Q: A methionine on one of the target's helices lies against several binder side chains at once. What are the two proteins?

A: The target is a phosphocarrier protein of the HPr family from Chlamydia, and the binder is a three-helix minibinder of 70 residues. All structures are computed rather than measured, as is every verdict on whether binding rises, falls or holds.

Q: So these are the starting sequences.

Target: MEEDAKCTSCLEDIEPVDCYESSDEVKVTHAFIVQNASGIHVRPASTLVKLFEGQECEVIFTYEGKSVNARSVMSILMLGVPQGGEIFVHLKGKDALHVLQKLQDIFAQGFGEL

Binder: SDDEDEIEEIVEILKKQNGDDKEKAKRQLDDVEEIEKELKEEGDKDSEATRQLLKDLRILKEALKRIIDS

In silico complex, binder last:
Amino acid sequence: MEEDAKCTSCLEDIEPVDCYESSDEVKVTHAFIVQNASGIHVRPASTLVKLFEGQECEVIFTYEGKSVNARSVMSILMLGVPQGGEIFVHLKGKDALHVLQKLQDIFAQGFGEL
Amino acid sequence: SDDEDEIEEIVEILKKQNGDDKEKAKRQLDDVEEIEKELKEEGDKDSEATRQLLKDLRILKEALKRIIDS
């Protein structure tokens, strides 16, 4: 509720409807602990890939120093993340904060397997 | 083909996750088949993300079958 109304047709704007997105280079890194008992197996990995569909965001998962592109079930599974594993998620792009919020929710729910 | 290298890597990862538990691999294979069915029954079969996911699931299914049959 704070400043969503301030994104209006100012003297410097050409597109009066657009909100200000200062950069498509938004970069966010956040660590998640895998809570579900089976770890990141095919069902969580598929859920993640579908969650990223349509999002303008690079998504990199890092586990124990190995980094993969998380838009592929295969890449996610190659990390071999077990229950209790700590995944560092690097997000880069216009939708990075939106994707982060979605990830916070799904990791907190243990991918529905708690 | 390139699929063979991915299949071999996935087999190794799955073995580390499941150990020698072929029953877990069978349950994962059931999950793959269920997810494939869900994707084919949805109205977005033409999306590129769905096509890529189906391709990945096919490779994963082959990796799981190798574990089960090993």

Each trial modifies the incumbent, the best design so far. In trial 1, would the E38P variant bind less well than the starting design?

A: Yes, far less well, by prediction. The binder's Glu38, in helix 2, forms a salt bridge with the target's Arg43, whereas the variant has no reliable placement on the target. Proline lacks a backbone NH and probably distorts the helix, so the lost charge need not be the cause.

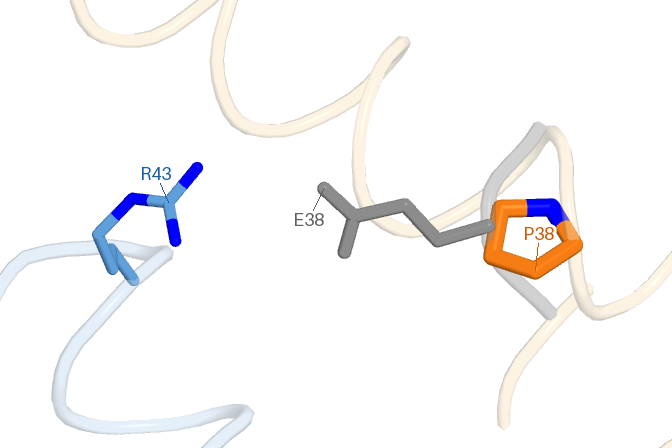
E38P near Arg43, with the old side chain gray, the new one orange and target residues blue. Here and below, any dashes link polar atoms that lie close in one sampled model; a bond that most other predictions lack is treated as absent in the text.

Q: What consequence do D31Y and I59W have in trial 2?

A: Predicted binding becomes much weaker. The binder's Asp31, in helix 2, grazes the target's His41, Val42 and Arg43, while Ile59, in helix 3, rests on that methionine, Met74. With both aromatics, the docking is uncertain. Crowding is plausible, but either replacement could be responsible.

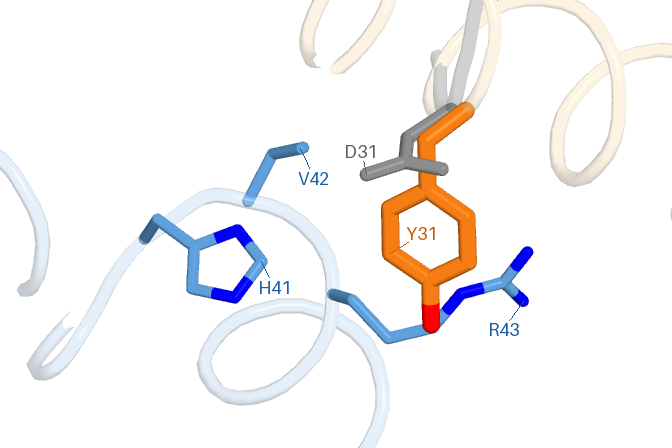
D31Y, laid onto the earlier design's pose, beside the target's His41, Val42 and Arg43.

Q: Do I10K and I59R, in trial 3, compromise binding?

A: Yes, they are predicted to. Both isoleucines lie against the target's Met74. Lys10, in helix 1, keeps that contact, but Arg59 only brushes it. Charged groups probably suit this nonpolar surface poorly, though their effects cannot be separated.

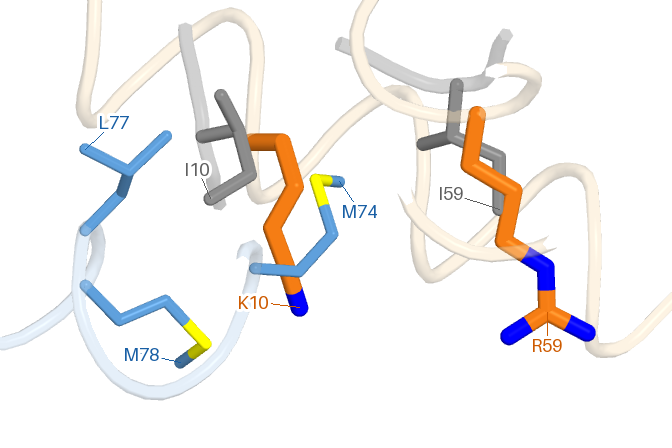
I10K and I59R with the target's Met74, Leu77 and Met78.

Q: Does Q28T improve complementarity in trial 4?

A: Yes, modelled binding improves, and this variant becomes the incumbent. In helix 2, Gln28 hardly reaches the target's Val42, whereas Thr28 packs against it. Threonine's short, branched side chain carries a methyl group that likely suits the valine. Elsewhere, the binder's Asp56 gains contact with the target's Val73, and Leu60 loses contact with the target's Leu77.

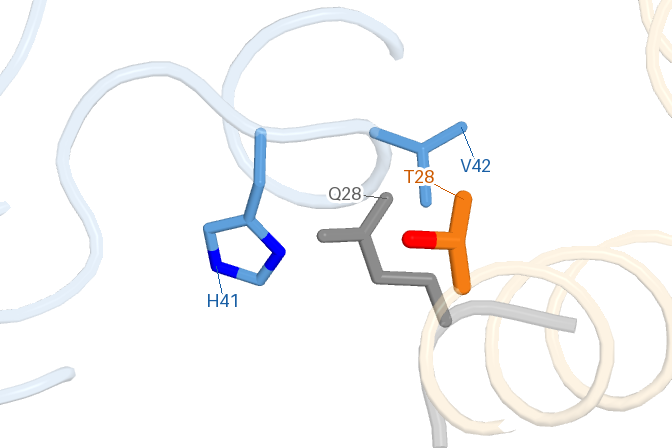
Q28T beside the target's His41 and Val42.

Q: Are D31F and D56E, in trial 5, expected to increase affinity?

A: No, a large decrease is expected. The incumbent's Asp31 lies against the target's Val42 and Arg43, and its Asp56, in helix 3, against Val73 and Met74. No dependable complex emerges for the variant. Both replacements add bulk at occupied spots, which may prevent a close fit.

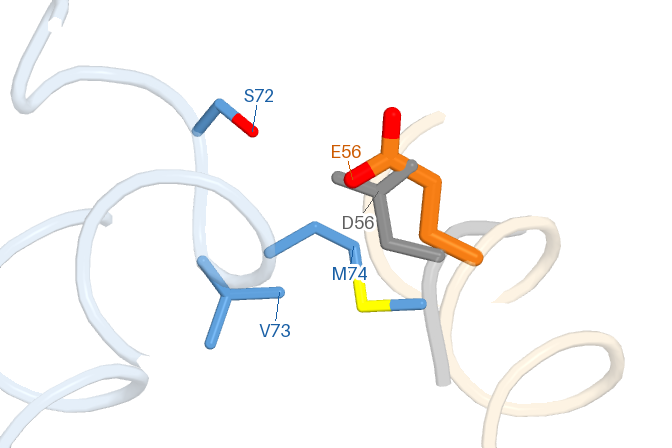
D56E, laid onto the earlier design's pose, near the target's Ser72, Val73 and Met74.

Q: How would binding shift with A49E and D56N in trial 6?

A: It would likely weaken sharply, and the binding position is unresolved. The binder's Ala49, in helix 3, touches the target's Glu53, so a glutamate there could be repelled. Asn56 keeps aspartate's size beside the target's Val73 and Met74, but swaps a hydrogen-bond acceptor for a donor. Either could matter.

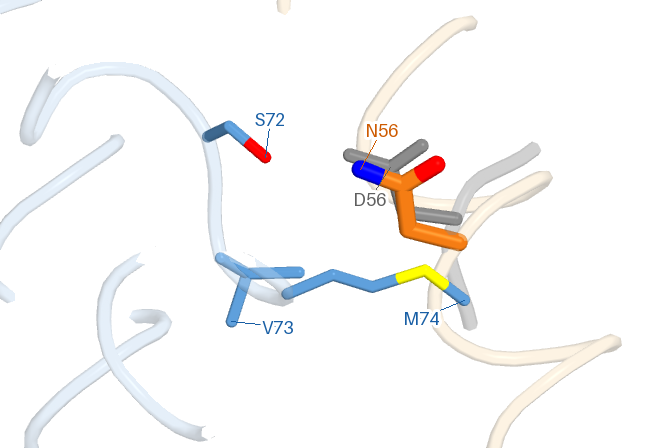
D56N with the target's Ser72, Val73 and Met74.

Q: Would the I59M variant of trial 7 bind less well than the incumbent?

A: No, it is predicted to bind about as well, so Ile59 stays. Met59 has no lasting target contact, and both it and the binder's Asp56 lose their packing on the target's Met74. The contacts do not explain why this costs nothing.

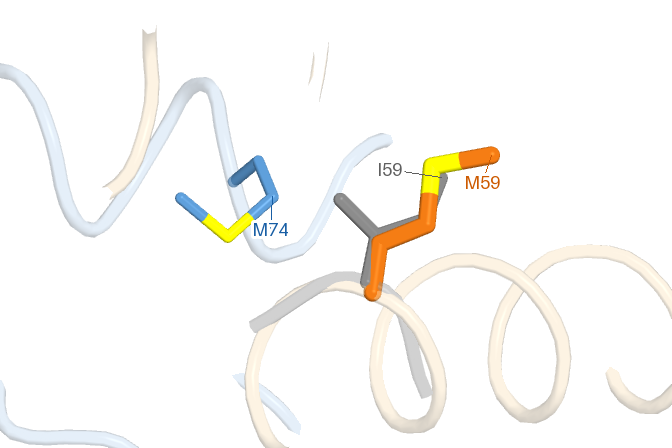
I59M beside the target's Met74.

Q: What does L39K do to binding in trial 8?

A: Computed binding becomes much weaker. The binder's Leu39, in helix 2, lies against the target's Lys50, and the variant cannot be placed with confidence. A lysine there may repel Lys50, or disturb the binder's own hydrophobic packing.

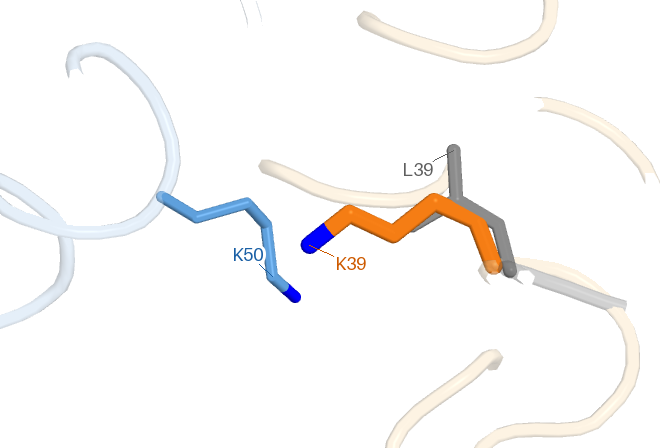
L39K, laid onto the earlier design's pose, near the target's Lys50.

Q: Do L53M and S70Q compromise binding in trial 9?

A: No, they are a predicted improvement, and both carry forward. In helix 3, Leu53 touches the target's Ser46, Lys50 and Val73; the longer, more flexible Met53 also reaches Val49. The binder's Asp56 trades its Val73 packing for a hydrogen bond to the backbone of Met74, and Leu39 leaves Lys50. Binder position 70, at the chain's end, has no stable target contact before or after. Methionine is thus the likelier contributor, though it is not tested alone.

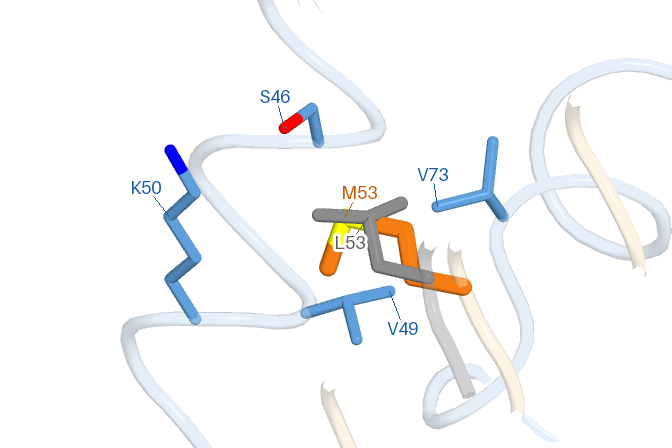
L53M among the target's Ser46, Val49, Lys50 and Val73.

Q: Do E38A and L57E give a better fit in trial 10?

A: No, predicted binding worsens greatly, with no trustworthy arrangement of the complex. Ala38 cannot make Glu38's salt bridge to the target's Arg43. Leu57, in helix 3, only skims the target's Val42, but a glutamate there could bury a charge or unsettle the binder's fold. The pair leaves the cause open.

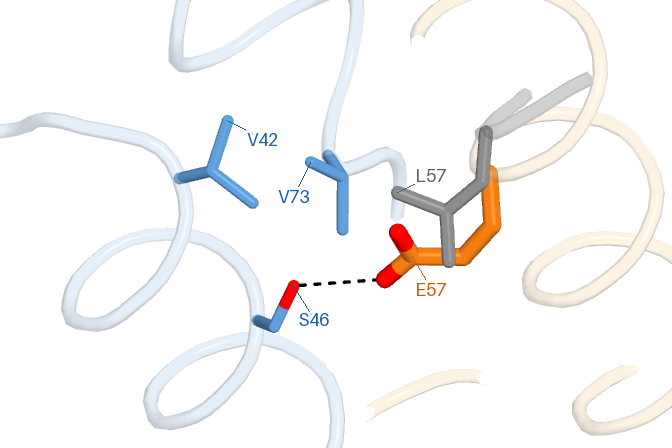
L57E with the target's Val42, Ser46 and Val73.

Q: Should D2N and A49T raise affinity in trial 11?

A: Yes, an increase is expected, and both join the incumbent. Thr49 lies against the target's Glu53 as alanine does, perhaps offering more surface without a repelling charge. The binder's Leu60 gains contact with the target's Val42. Binder position 2, in helix 1, makes no regular target contact in either form, but neither replacement can take sole credit.

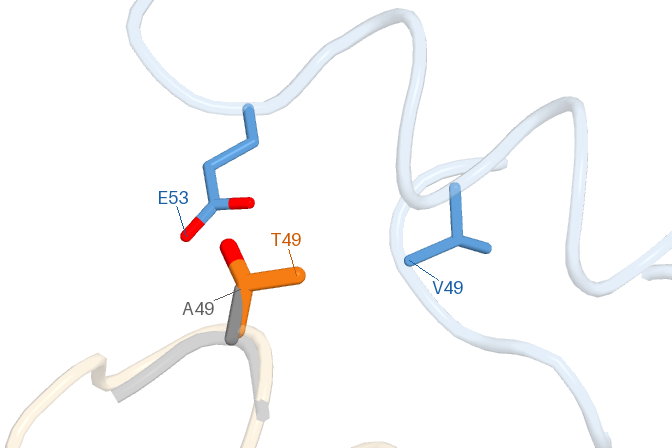
A49T near the target's Val49 and Glu53.

Q: In trial 12, how would I10M and E33L shift binding?

A: It would probably not shift, so neither is kept. The incumbent's Ile10 touches the target's Met74 and Met78; Met10 retains only Met74, while the binder's Gln17 gains a hydrogen bond to the backbone of the target's Leu77. Position 33, in helix 2, stays clear of the target. Another flexible nonpolar residue seems acceptable at position 10.

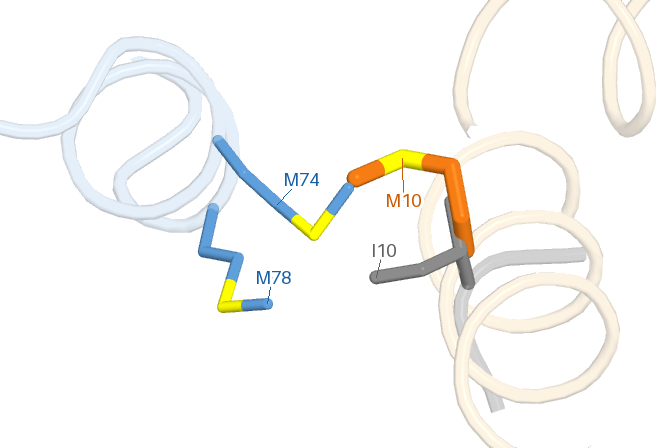
I10M with the target's Met74 and Met78.

Q: Would trial 13's variant, E38L with E42L, bind less well?

A: No, about as well in the prediction, and the incumbent stands. Leu38 gives up the salt bridge to the target's Arg43, while binder position 42, also in helix 2, has no sustained contact before or after. The binder's Asp31 now packs and pairs with Arg43, possibly compensating. Glu38's charge therefore looks dispensable here, which points toward helix disruption in trial 1 and casts suspicion on L57E in trial 10.

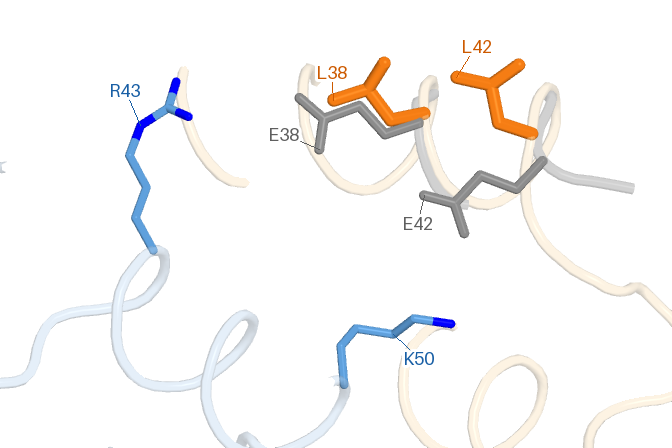
E38L and E42L with the target's Arg43 and Lys50.

Q: What follows for binding from R27A in trial 14?

A: Predicted binding is essentially unchanged, and Arg27 stays. Neither side chain at this helix 2 position engages the target consistently, so there is apparently little to lose.

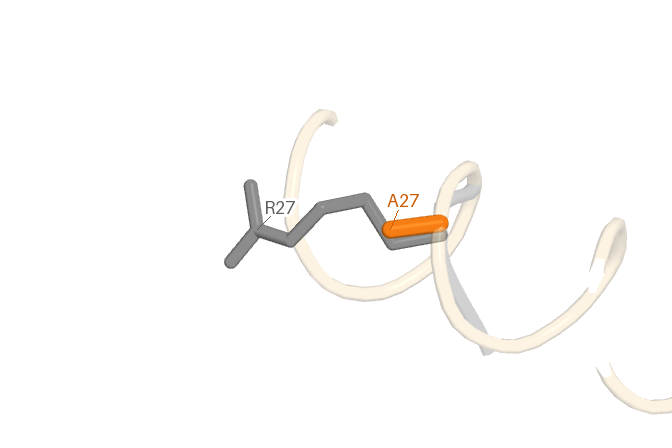
R27A, with no target residue near enough to draw.

Q: Do E36M and L60I compromise binding in trial 15?

A: Yes, severely, according to the prediction. In helix 3, Leu60 rests on the target's Val42 and Leu77, and Ile60 adds Met74. However, the binder's Gln17 loses its hydrogen bond to the backbone of the target's Met78, and Asp31 comes off Val42. Position 36, in helix 2, stays off the target in both forms. An added contact does not guarantee a better interface.

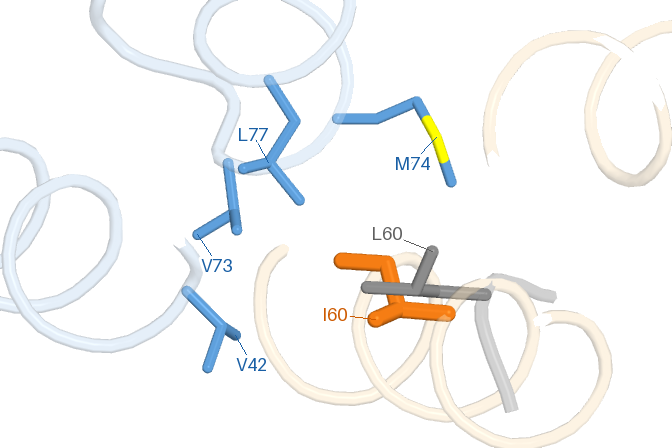
L60I, in the double variant, among the target's Val42, Val73, Met74 and Leu77.

Q: Does L60I alone improve complementarity in trial 16?

A: No, modelled binding worsens, though less than with E36M alongside. Ile60 touches the target's Met74 and Leu77 but not Val42. The binder's Asp31 gains a salt bridge to the target's Arg43, yet its Val42 contact and Gln17's bond to Met78 disappear again. Isoleucine branches nearer the backbone than leucine, which may alter how the helices sit on the target.

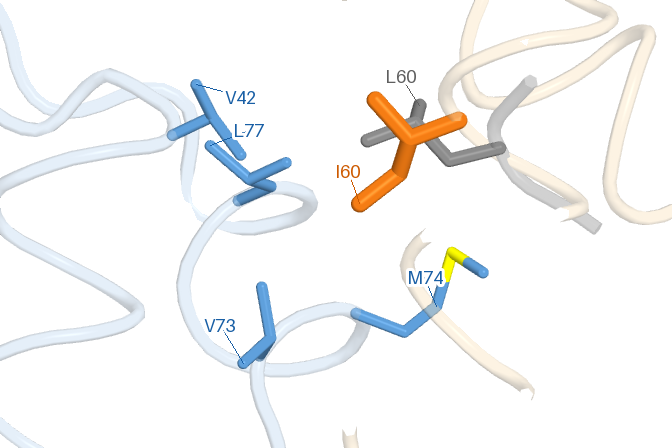
L60I alone, with the target's Val42, Val73, Met74 and Leu77.

Q: Is G19E expected to increase affinity in trial 17?

A: No, a decrease is expected. Neither residue at this binder loop position holds a target contact, yet the interface rearranges. The binder's Gln17 switches its hydrogen bond from the target's Met78 backbone to that of Ile40, and both Asp31 and Leu60 leave Val42. The binder's Glu9 and Ile10 pick up Met78 and Leu77, respectively. Glycine may permit a turn that glutamate strains.

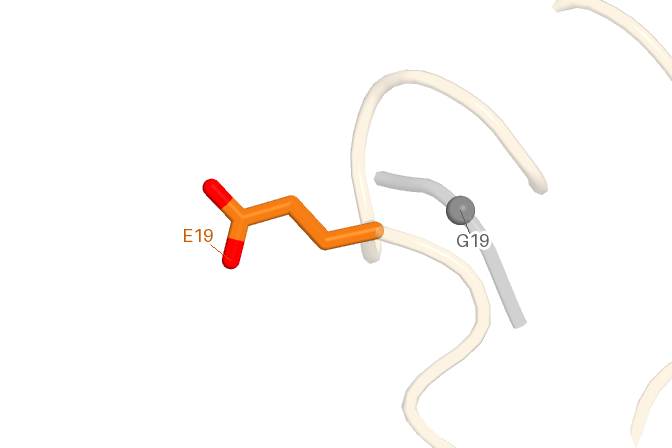
G19E, with the old binder laid onto the new pose and no target residue near enough to draw.

Q: Which way would E42D and S47N move binding in trial 18?

A: Probably neither way, and they are not adopted. Asn47, in a binder loop, hydrogen-bonds to the target's Glu53 just as Ser47 does, so either small donor seems to serve. Asp42, like the binder's Glu42, makes no persistent contact.

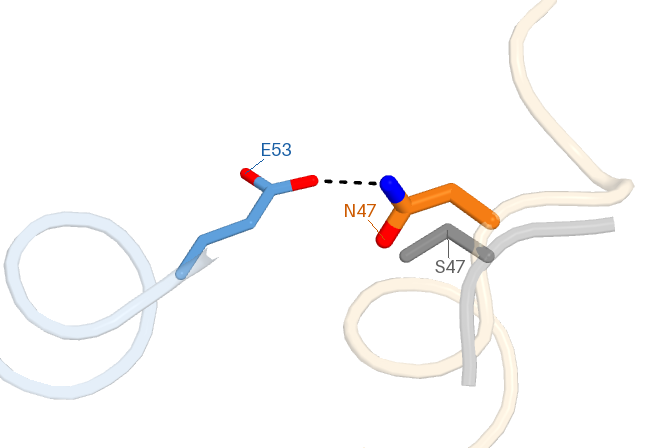
S47N beside the target's Glu53.

Q: Would the variant with I10Y and Q17E, in trial 19, bind less well than the incumbent?

A: Yes, it is predicted to bind less well. Tyr10 keeps isoleucine's contacts with the target's Met74 and Met78 and adds Leu77. Further along helix 1, Glu17 loses glutamine's hydrogen bond to the Met78 backbone and merely brushes Leu77, Met78 and Gly80. A charged glutamate cannot donate that bond, which may explain the decline, though tyrosine's bulk could also contribute.

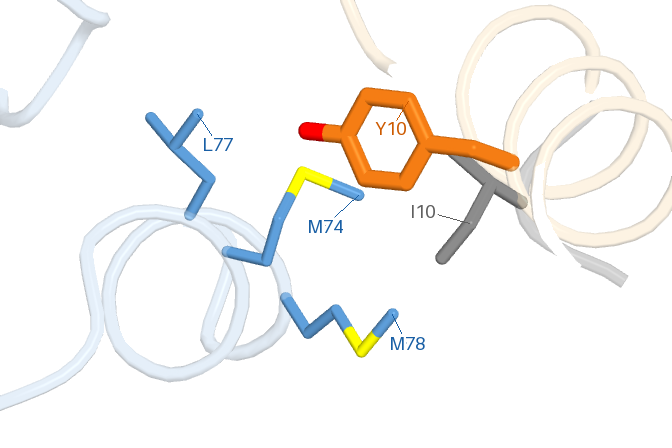
I10Y with the target's Met74, Leu77 and Met78.

Q: Which design is best overall?

A: The incumbent from trial 11, carrying D2N, Q28T, A49T, L53M and S70Q. It is predicted to bind far better than the start, with a confidently modelled interface.

Its sequence: SNDEDEIEEIVEILKKQNGDDKEKAKRTLDDVEEIEKELKEEGDKDSETTRQMLKDLRILKEALKRIIDQ

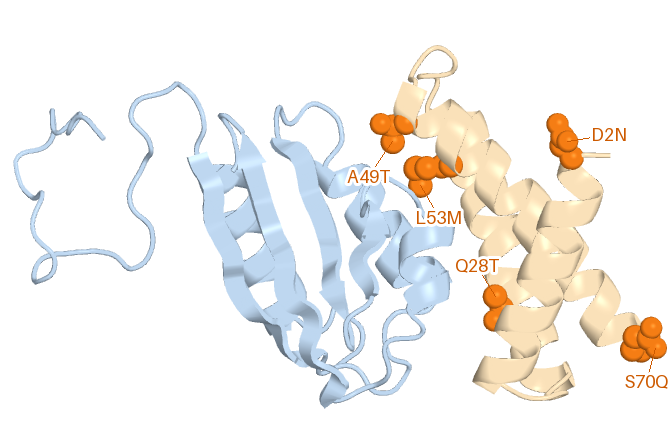
The whole final complex, with the target pale blue, the binder pale orange and side chains that differ from the start as orange spheres.

Q: What does this target want from a binder?

A: The predictions favor nonpolar cover for the target's Met74, Leu77 and Met78, supplied by the binder's Ile10, Ile13, Ile59 and Leu60. The target's Val42 is surrounded by Thr28, Asp31, Val32, Ile35 and Leu60, with threonine preferred to glutamine at 28 and leucine to isoleucine at 60. The binder's Met53 spans the target's Ser46, Val49, Lys50 and Val73.

Among polar contacts, they favor a donor at binder position 17 for the target's Met78 backbone, and Asp56, which hydrogen-bonds to Ser72 and the backbone of Val73 and Met74. The target's Glu53 suits small neutral neighbors: serine or asparagine at binder position 47, and threonine at 49. Its Arg43 pairs with the binder's Glu34 and Glu38, although the latter can be spared.

They argue against proline at binder position 38, lysine at 39 and replacing the loop's Gly19 with glutamate. From paired replacements only, they also suggest avoiding aromatics at 10, 31 or 59, charges at 10, 57 or 59, glutamate at 17 or 49, and changes to Asp56.